Designing a minibinder against a Tdi1 immunity protein

The target is a bacterial T6SS immunity protein Tdi1 C-terminal domain-containing protein, possibly just one domain of it: MDLLVTVQKSWSWCGIQAAKIVAQNDFGNLIVLDDVGTYWRICPEDLYCEIIATNAEEMDELSNDEEFRTDWEMSTLIEIGQELYGKLPPEHCYCLKVPSIWGGAYSRDNIDTMTRAEVIAYSGDLAEQIKDLPDGANIKLTVTD

The starting binder has 63 residues: MKDYKVYNLEDGKLPERISLLNSPKARDAKFTVDIIEKIEGKGVAVVDEDGNIIEFELKLKKR

Predicted structure:
Amino acid sequence: MDLLVTVQKSWSWCGIQAAKIVAQNDFGNLIVLDDVGTYWRICPEDLYCEIIATNAEEMDELSNDEEFRTDWEMSTLIEIGQELYGKLPPEHCYCLKVPSIWGGAYSRDNIDTMTRAEVIAYSGDLAEQIKDLPDGANIKLTVTD
Amino acid sequence: MKDYKVYNLEDGKLPERISLLNSPKARDAKFTVDIIEKIEGKGVAVVDEDGNIIEFELKLKKR
């Protein structure tokens, strides 16, 4: 349950009241069911959390949608990750060294591995700090102790 | 005494041992984000002697 607790700690600011993780992909994305039956996607590499379905029927329909499946499966990137790193250890996922929203490419040179909990924690904390900034804003991120 | 290296993001990539999310410092680090007036090119990363990113200047992409 460390991953669900991590979602609650790092992503609740976006309005999700996470109750259950219902799906995970190998790039750290999550589908999360909240306490009122709404389904959310957390996308660590793009630093966002969004509602994708408002009930189980909508979620089932979405899971059969070809565009959604292609986007969720991330097959090309996962294949590259497997070539670089082999099988993921338990509770690990692939990630971007530099997140996509910050200009990191979806390419071999930018793929790394990390634990799922770390990816969710870092992405949630960063997403919270940029949530109110306009697209195209020039920012300075400073790493502090 | 530490010296810093500045990498221009227009060069396409950081050295392989440098990762914002997977560096030892970033795993324990706190982040602050400030709006700035201008960035050089597509942005820069400032990296210490140990390979830790200490500053990152960039333009946010469309979300």
């Amino acid at each position: 349950m460390d991953l669900l607790v991590t979602v609650q700690k790092s992503w609740s600011w976006c309005g999700i009241q996470a109750a259950k993780i219902v799906a995970q992909n190998d790039f750290g994305n999550l589908i999360v069911l909240d306490d009122v039956g709404t389904y959310w996607r957390i996308c660590p590499e793009d630093l966002y959390c969004e509602i994708i379905a408002t009930n189980a029927e909508e979620m089932d329909e979405l899971s059969n949608d070809e565009e959604f499946r292609t986007d969720w499966e991330m097959s090309t990137l996962i294949e590259i990750g497997q070539e670089l790193y082999g099988k993921l250890p338990p509770e690990h996922c692939y990630c971007l060294k530099v997140p996509s929203i910050w200009g990191g490419a979806y390419s071999r040179d930018n793929i790394d591995t990390m634990t799922r909990a770390e990816v969710i924690a870092y992405s949630g904390d960063l997403a919270e700090q940029i949530k109110d900034l306009p697209d195209g804003a020039n920012i300075k991120l400073t790493v502090t102790d | 005494m530490k010296d810093y290296k500045v990498y221009n993001l227009e060069d396409g990539k950081l050295p392989e041992r440098i990762s914002l999310l997977n560096s030892p410092k970033a795993r324990d680090a706190k982040f602050t984000v400030d709006i700035i007036e201008k960035i050089e090119g597509k942005g820069v990363a400032v990296v210490d002697e140990d390979g830790n990113i200490i500053e990152f200047e960039l333009k946010l992409k469309k979300r």

The site has two main parts. Binder helix 1 lies against target Asp112, Met114 and Tyr122. Binder strands 2 and 4 pair with the target strand from Asn138 to Thr144, their side chains reaching target Trp102, Leu126 and Leu133.

Every structure and binding effect here is computed, not measured. Each mutant is made from, and compared with, the best binder so far, called the incumbent.

1. Is the Thr32 to Ile mutant going to bind the target worse? Prediction: yes, far worse. Thr32, on strand 2, pairs its backbone with target Thr142. Isoleucine could in principle do the same, but the mutant has no reliable pose, so the contacts leave the loss unexplained. The starting design remains the incumbent.

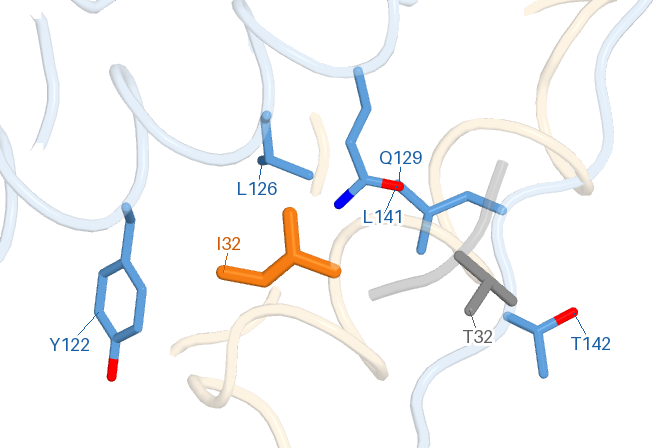
Thr32 to Ile laid onto the starting pose, with the old side chain gray, the new one orange, and target residues including Leu141 and Thr142 blue. The close-ups each come from a single predicted structure, whose polar contacts are dashed; the discussion ignores those that don't recur across predictions.

2. Would we regret ordering Leu21 to Tyr with Pro24 to Leu? Prediction: no, binding improves. In helix 1, Leu21 rests on target Met114 and Tyr122. Tyrosine keeps both, reaches target Cys95, Ser123 and Leu126, and hydrogen-bonds to the backbone of target Pro44. Leu24 meets target Tyr122, where proline had no lasting contact. Fuller packing may explain the gain, though neither mutation is tested alone. Both are carried forward.

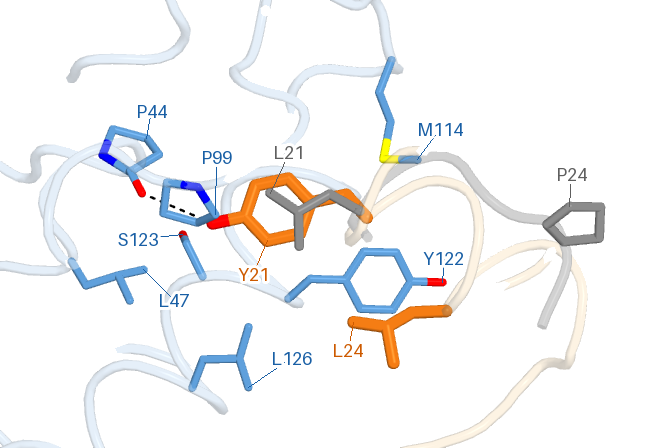
Leu21 to Tyr and Pro24 to Leu, with target Pro44, Met114, Tyr122 and Leu126.

3. What's the verdict on Tyr21 to Arg with Lys61 to Leu? Prediction: unfavourable, with weaker binding. Arg21 keeps target Met114 and bonds to the backbone of target Thr113, but gives up tyrosine's other contacts, while binder Leu20 loses its backbone bond to target Lys97. In the tail, Leu61 touches target Ile101 and Gly103 as lysine did. Suspicion therefore falls on position 21, and neither mutation is kept.

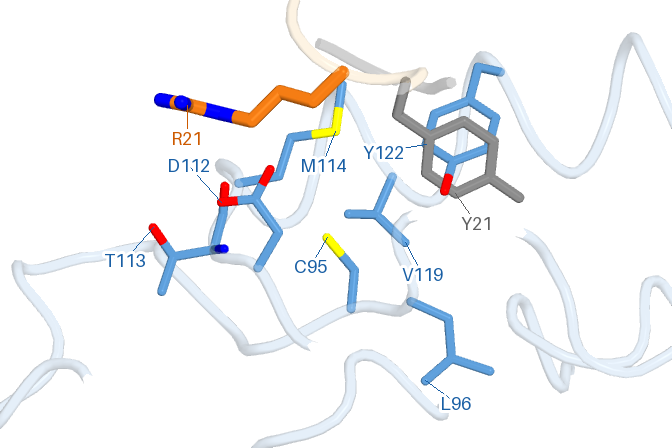
Tyr21 to Arg, with target Thr113, Met114 and Tyr122.

4. What would you expect from Phe31 to Tyr with Val33 to Asn? Prediction: expect much weaker binding. On strand 2, Phe31 lies against target Leu126 and Leu141, and Val33 against target Gln129, Ile139 and Leu141. Polar groups may be costly to bury on this largely greasy surface, but there is no trustworthy pose to confirm it. The incumbent stays.

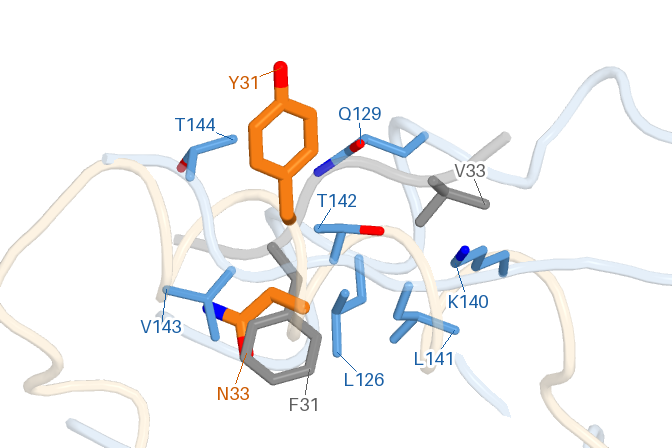
Phe31 to Tyr and Val33 to Asn laid onto the incumbent's pose, with target Leu126, Gln129 and Leu141.

5. Does Asn22 to Arg improve binding, or is it a liability? Prediction: in this incumbent, it's a serious liability. Asn22, in helix 1, hydrogen-bonds to target Asp112 and touches target Met114. Arginine looks a natural partner for aspartate, yet the mutant cannot be placed with confidence, and the cause is unclear. Asn22 stays.

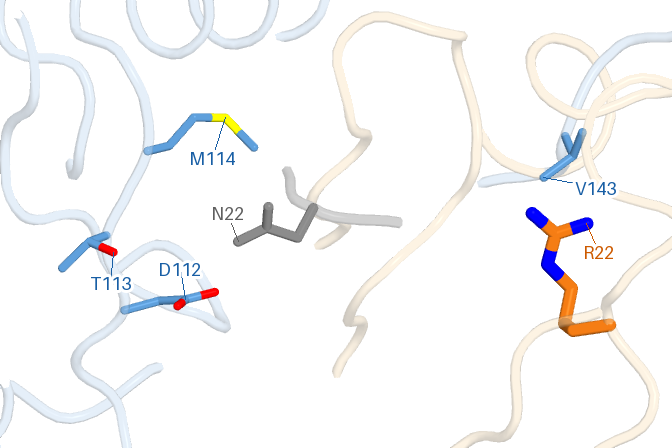
Asn22 to Arg laid onto the incumbent's pose, with target Asp112, Thr113 and Met114.

6. Does Val33 to Ile with Ile36 to Val weaken binding? Prediction: no, binding looks unaffected. Ile33 keeps valine's contacts and also reaches target Trp102. In the following loop, Val36 still bonds to the backbone of target Asn138 and lies along target Ile139 and Lys140. Both side chains remain branched and nonpolar, which probably explains the tolerance. The incumbent is unchanged.

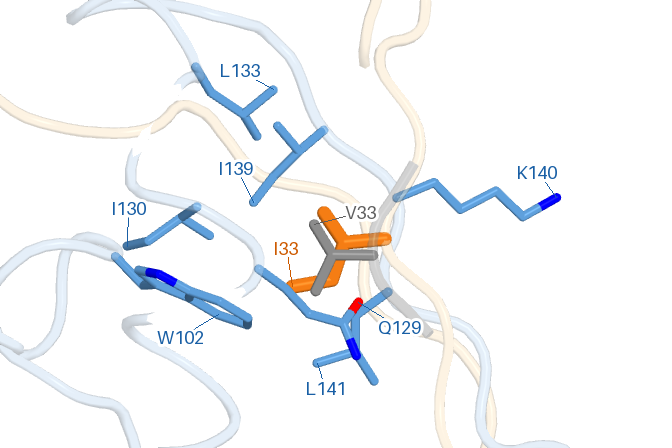
Val33 to Ile, with target Trp102, Gln129, Ile139 and Leu141.

7. Is the Glu57 to Met mutant going to bind worse? Prediction: no, better. Glu57, on strand 4, forms a salt bridge with target Lys140, whereas methionine simply rests against that lysine. Exposed salt bridges often contribute little, so packing along lysine's hydrocarbon stem may be worth more. Elsewhere, binder Leu24 gains contact with target Leu126. Met57 joins the incumbent.

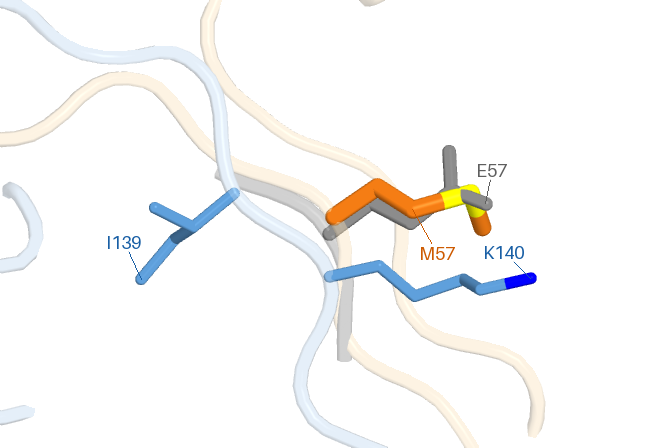
Glu57 to Met, with target Ile139 and Lys140.

8. Would we regret ordering Asp11 to Trp, Lys25 to Met and Leu58 to Ile? Prediction: probably; binding gets worse. Loop residue Asp11 only grazes target Ala105, and tryptophan finds no steady partner, while nearby binder Leu9 and Gly12 lose target contacts. In helix 1, Met25 forfeits lysine's salt bridge to target Glu118. On strand 4, Ile58 keeps leucine's contacts with target Trp102 and Ile139. The disturbed loop or the missing charge could be responsible. None is kept.

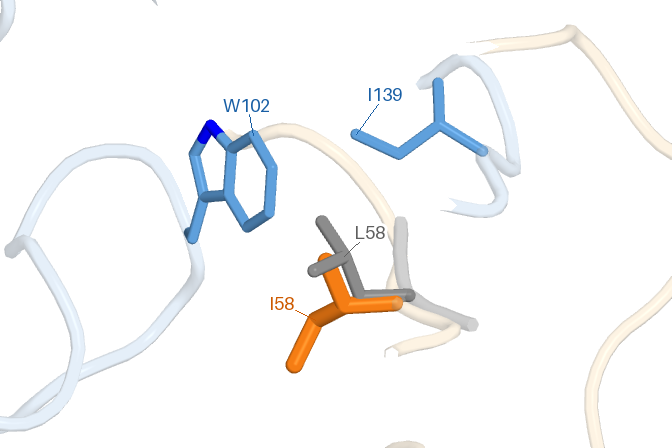
Leu58 to Ile, with target Trp102 and Ile139.

9. What's the verdict on Tyr21 to Thr with Met57 to Gln? Prediction: unfavourable; binding weakens. Thr21 keeps target Met114 and hydrogen-bonds to target Asp112, but no longer reaches target Tyr122, Ser123 or Leu126. Gln57 touches target Lys140 as methionine did. Both mutations reduce nonpolar surface, so either may contribute. The incumbent stands.

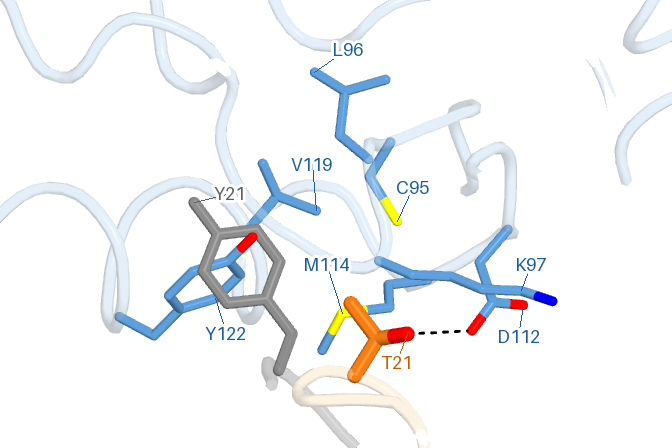
Tyr21 to Thr, with target Lys97, Asp112, Met114 and Tyr122.

10. What would you expect from Phe31 to Pro with Leu58 to Ala? Prediction: expect stronger binding, probably. Pro31 still sits on target Leu126 and Leu141, but lacks phenylalanine's packing against target Asp125 and Gln129. Ala58 keeps target Trp102 and the backbone bond to target Ile139, while losing side-chain contact with the latter. These reduced contacts do not explain the gain. Both mutations go forward.

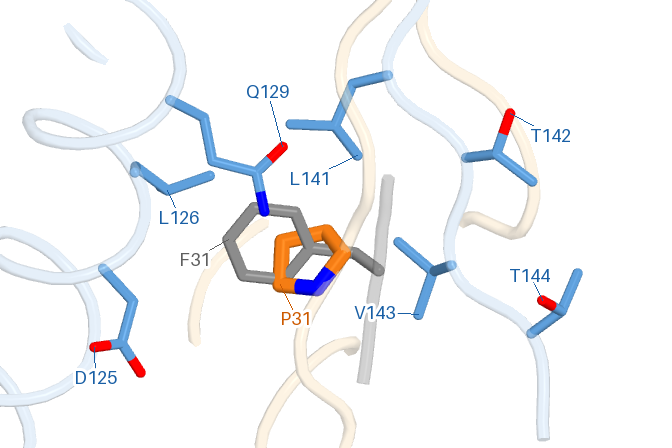
Phe31 to Pro, with target Asp125, Leu126, Gln129 and Leu141.

11. Does Asn22 to Arg with Pro31 to Phe improve binding, or is it a liability? Prediction: neither; it's neutral. Arg22 replaces the hydrogen bond to target Asp112 with a salt bridge and bonds to the backbone of target Thr113. Phe31 regains its wider packing, but binder Lys59 loses hydrogen bonds to target Gly136 and Asn138. The contrast with mutant 5 suggests that arginine's effect depends on the rest of the binder. The incumbent holds.

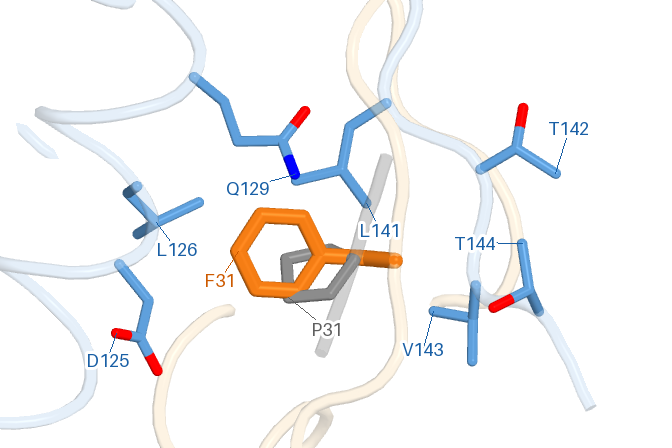
Pro31 to Phe, with target Asp125, Leu126, Gln129 and Leu141.

12. Does Lys25 to Ala with Phe56 to Tyr weaken binding? Prediction: yes, it does. Ala25 still touches target Tyr122 but loses the salt bridge to target Glu118. On strand 4, Tyr56 keeps the ring's contacts with target Val98 and Trp102, adding a hydrogen bond to the latter's backbone. Binder Leu9 and Gly12 lose contacts too. As in mutant 8, removing Lys25 is a plausible cause, though not an isolated one. Neither mutation is kept.

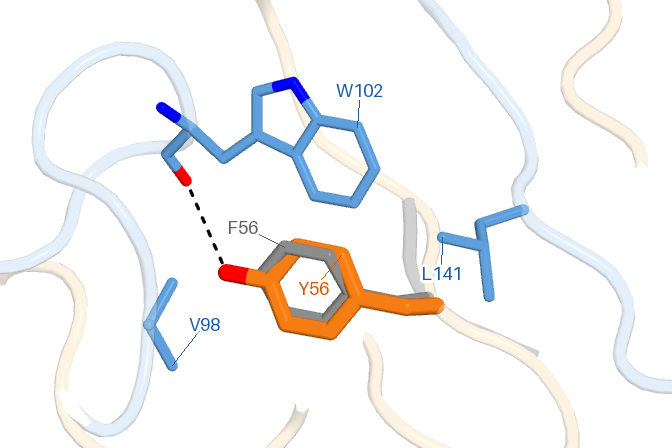
Phe56 to Tyr, with target Val98, Trp102 and Leu141.

13. Is a mutant with Asn22 to Arg, Arg27 to Leu and Ile54 to Val going to bind worse? Prediction: no, about equally. Arg22 again forms a salt bridge with target Asp112. Leu27, in helix 1, leans on target Val143 as arginine did. Val54, on strand 4, keeps the backbone bond to that valine and adds contact with target Thr144. The extra contacts bring no clear computed benefit, so the incumbent remains.

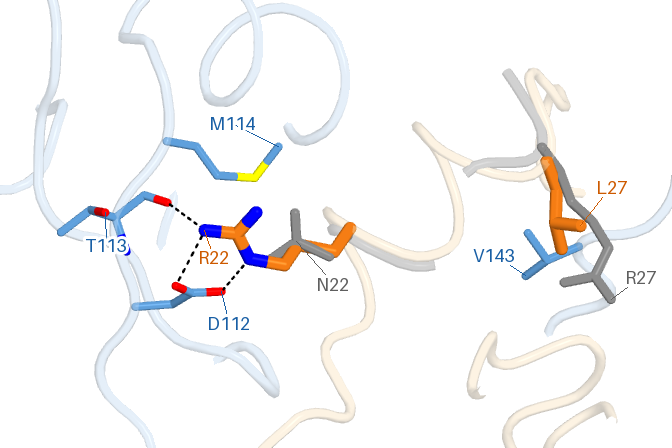
Asn22 to Arg and Arg27 to Leu, with target Asp112, Thr113, Met114 and Val143.

14. Would we regret ordering Asn22 to Arg, Arg27 to Leu and Pro31 to Phe? Prediction: no, binding improves. Arg22 engages target Asp112 and Thr113, and Phe31 extends proline's packing to target Thr142 and Val143. Only Leu27 separates this sequence from mutant 11, so leucine appears to help in this setting, perhaps because it suits nonpolar target Val143 better than arginine does. All three enter the incumbent.

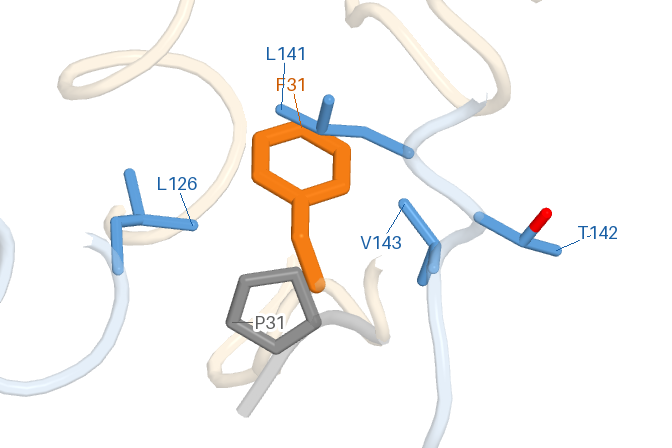
Pro31 to Phe, with target Leu126, Leu141, Thr142 and Val143.

15. What's the verdict on Glu16 to Asp with Leu60 to Gly? Prediction: neutral, with binding about unchanged. Loop residue 16 bonds to target Lys97 through its backbone either way. On strand 4, Gly60 loses leucine's packing against target Ile101 and Leu133 and its bond to target Gly136, but still pairs with target Ala137. Contacts regained by binder Tyr21 may compensate. Neither mutation is adopted.

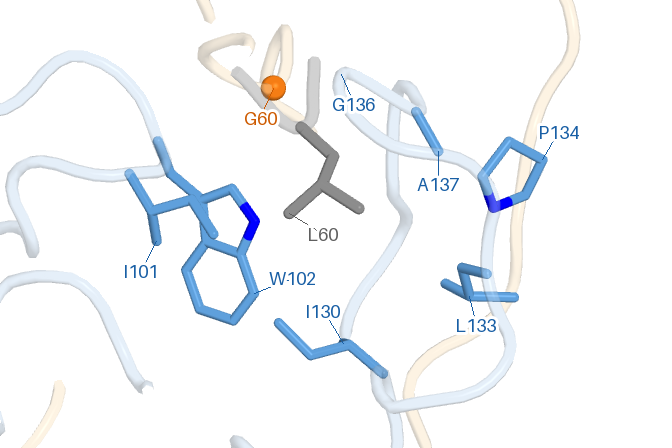
Leu60 to Gly, with target Ile101, Leu133, Gly136 and Ala137.

16. What would you expect from Ile18 to Met with Phe56 to Asn? Prediction: expect far weaker binding. Loop residue 18 only brushes target Lys97 before and after. Phe56 nestles among target Val98, Trp102 and Leu141. Asparagine preserves the backbone pairing and hydrogen-bonds to target Trp102, but its side chain leaves the other two. Losing the ring from this hydrophobic patch is the likelier cause. The incumbent stays.

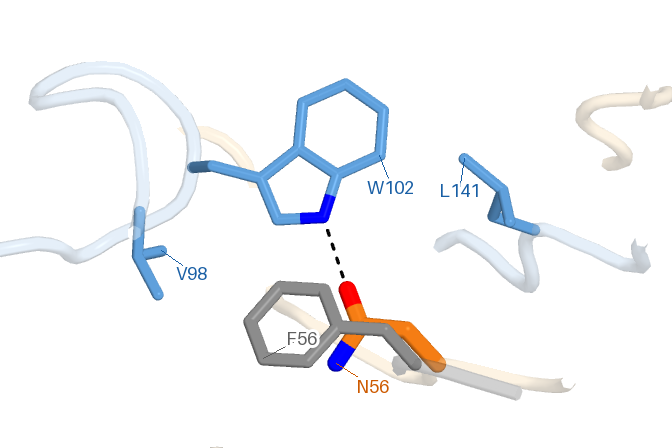
Phe56 to Asn, with target Val98, Trp102 and Leu141.

17. Does Tyr21 to Leu improve binding, or is it a liability? Prediction: neither; it's about neutral. Leucine keeps target Met114 but lets go of target Tyr122 and Ser123, while binder Leu24 picks up target Leu126. A sizeable hydrophobic side chain seems sufficient here, which cautions against crediting tyrosine alone for mutant 2. Tyr21 is retained.

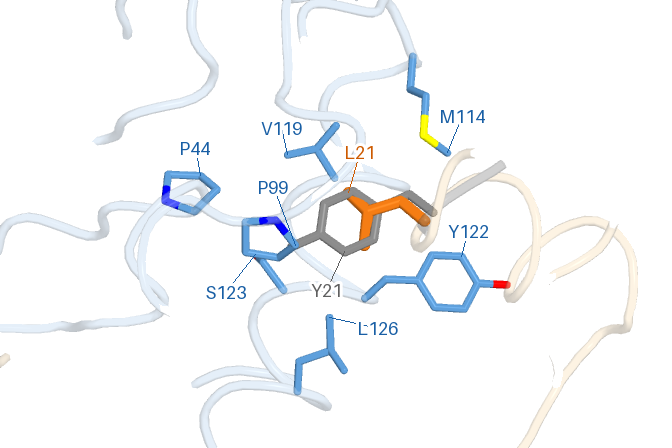
Tyr21 to Leu, with target Met114, Tyr122, Ser123 and Leu126.

The best design overall is mutant 14, which has a confidently modelled interface and is predicted to bind far better than the start: MKDYKVYNLEDGKLPERISLYRSLKALDAKFTVDIIEKIEGKGVAVVDEDGNIIEFMAKLKKR

It differs from the starting binder in carrying Tyr21, Arg22, Leu24, Leu27, Met57 and Ala58.

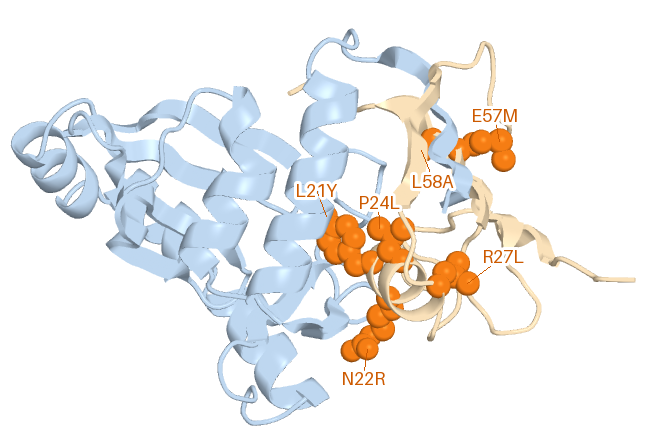
The whole final complex, with the target pale blue, the binder pale orange, and side chains that differ from the start as orange spheres.

So what does this target want? The predictions favour a binder that pairs strands 2 and 4 with target Asn138 to Thr144 and covers the neighbouring hydrophobic surface. On those binder strands, that means phenylalanine at 56, valine or isoleucine at 33, phenylalanine or proline at 31 depending on context, and methionine over glutamate at 57. Alanine suffices at 58.

In binder helix 1, they favour tyrosine or leucine at 21 against target Met114, leucines at 24 and 27 against target Tyr122 and Val143, and probably lysine at 25 for target Glu118. Arginine at 22 can pair with target Asp112, but is tolerated only in some backgrounds.

The predictions argue against replacing binder Thr32 with isoleucine. Less directly, because these mutations come in combinations, they also disfavour added polarity at 31, 33 or 56, arginine or threonine at 21, and removal of the charge at 25.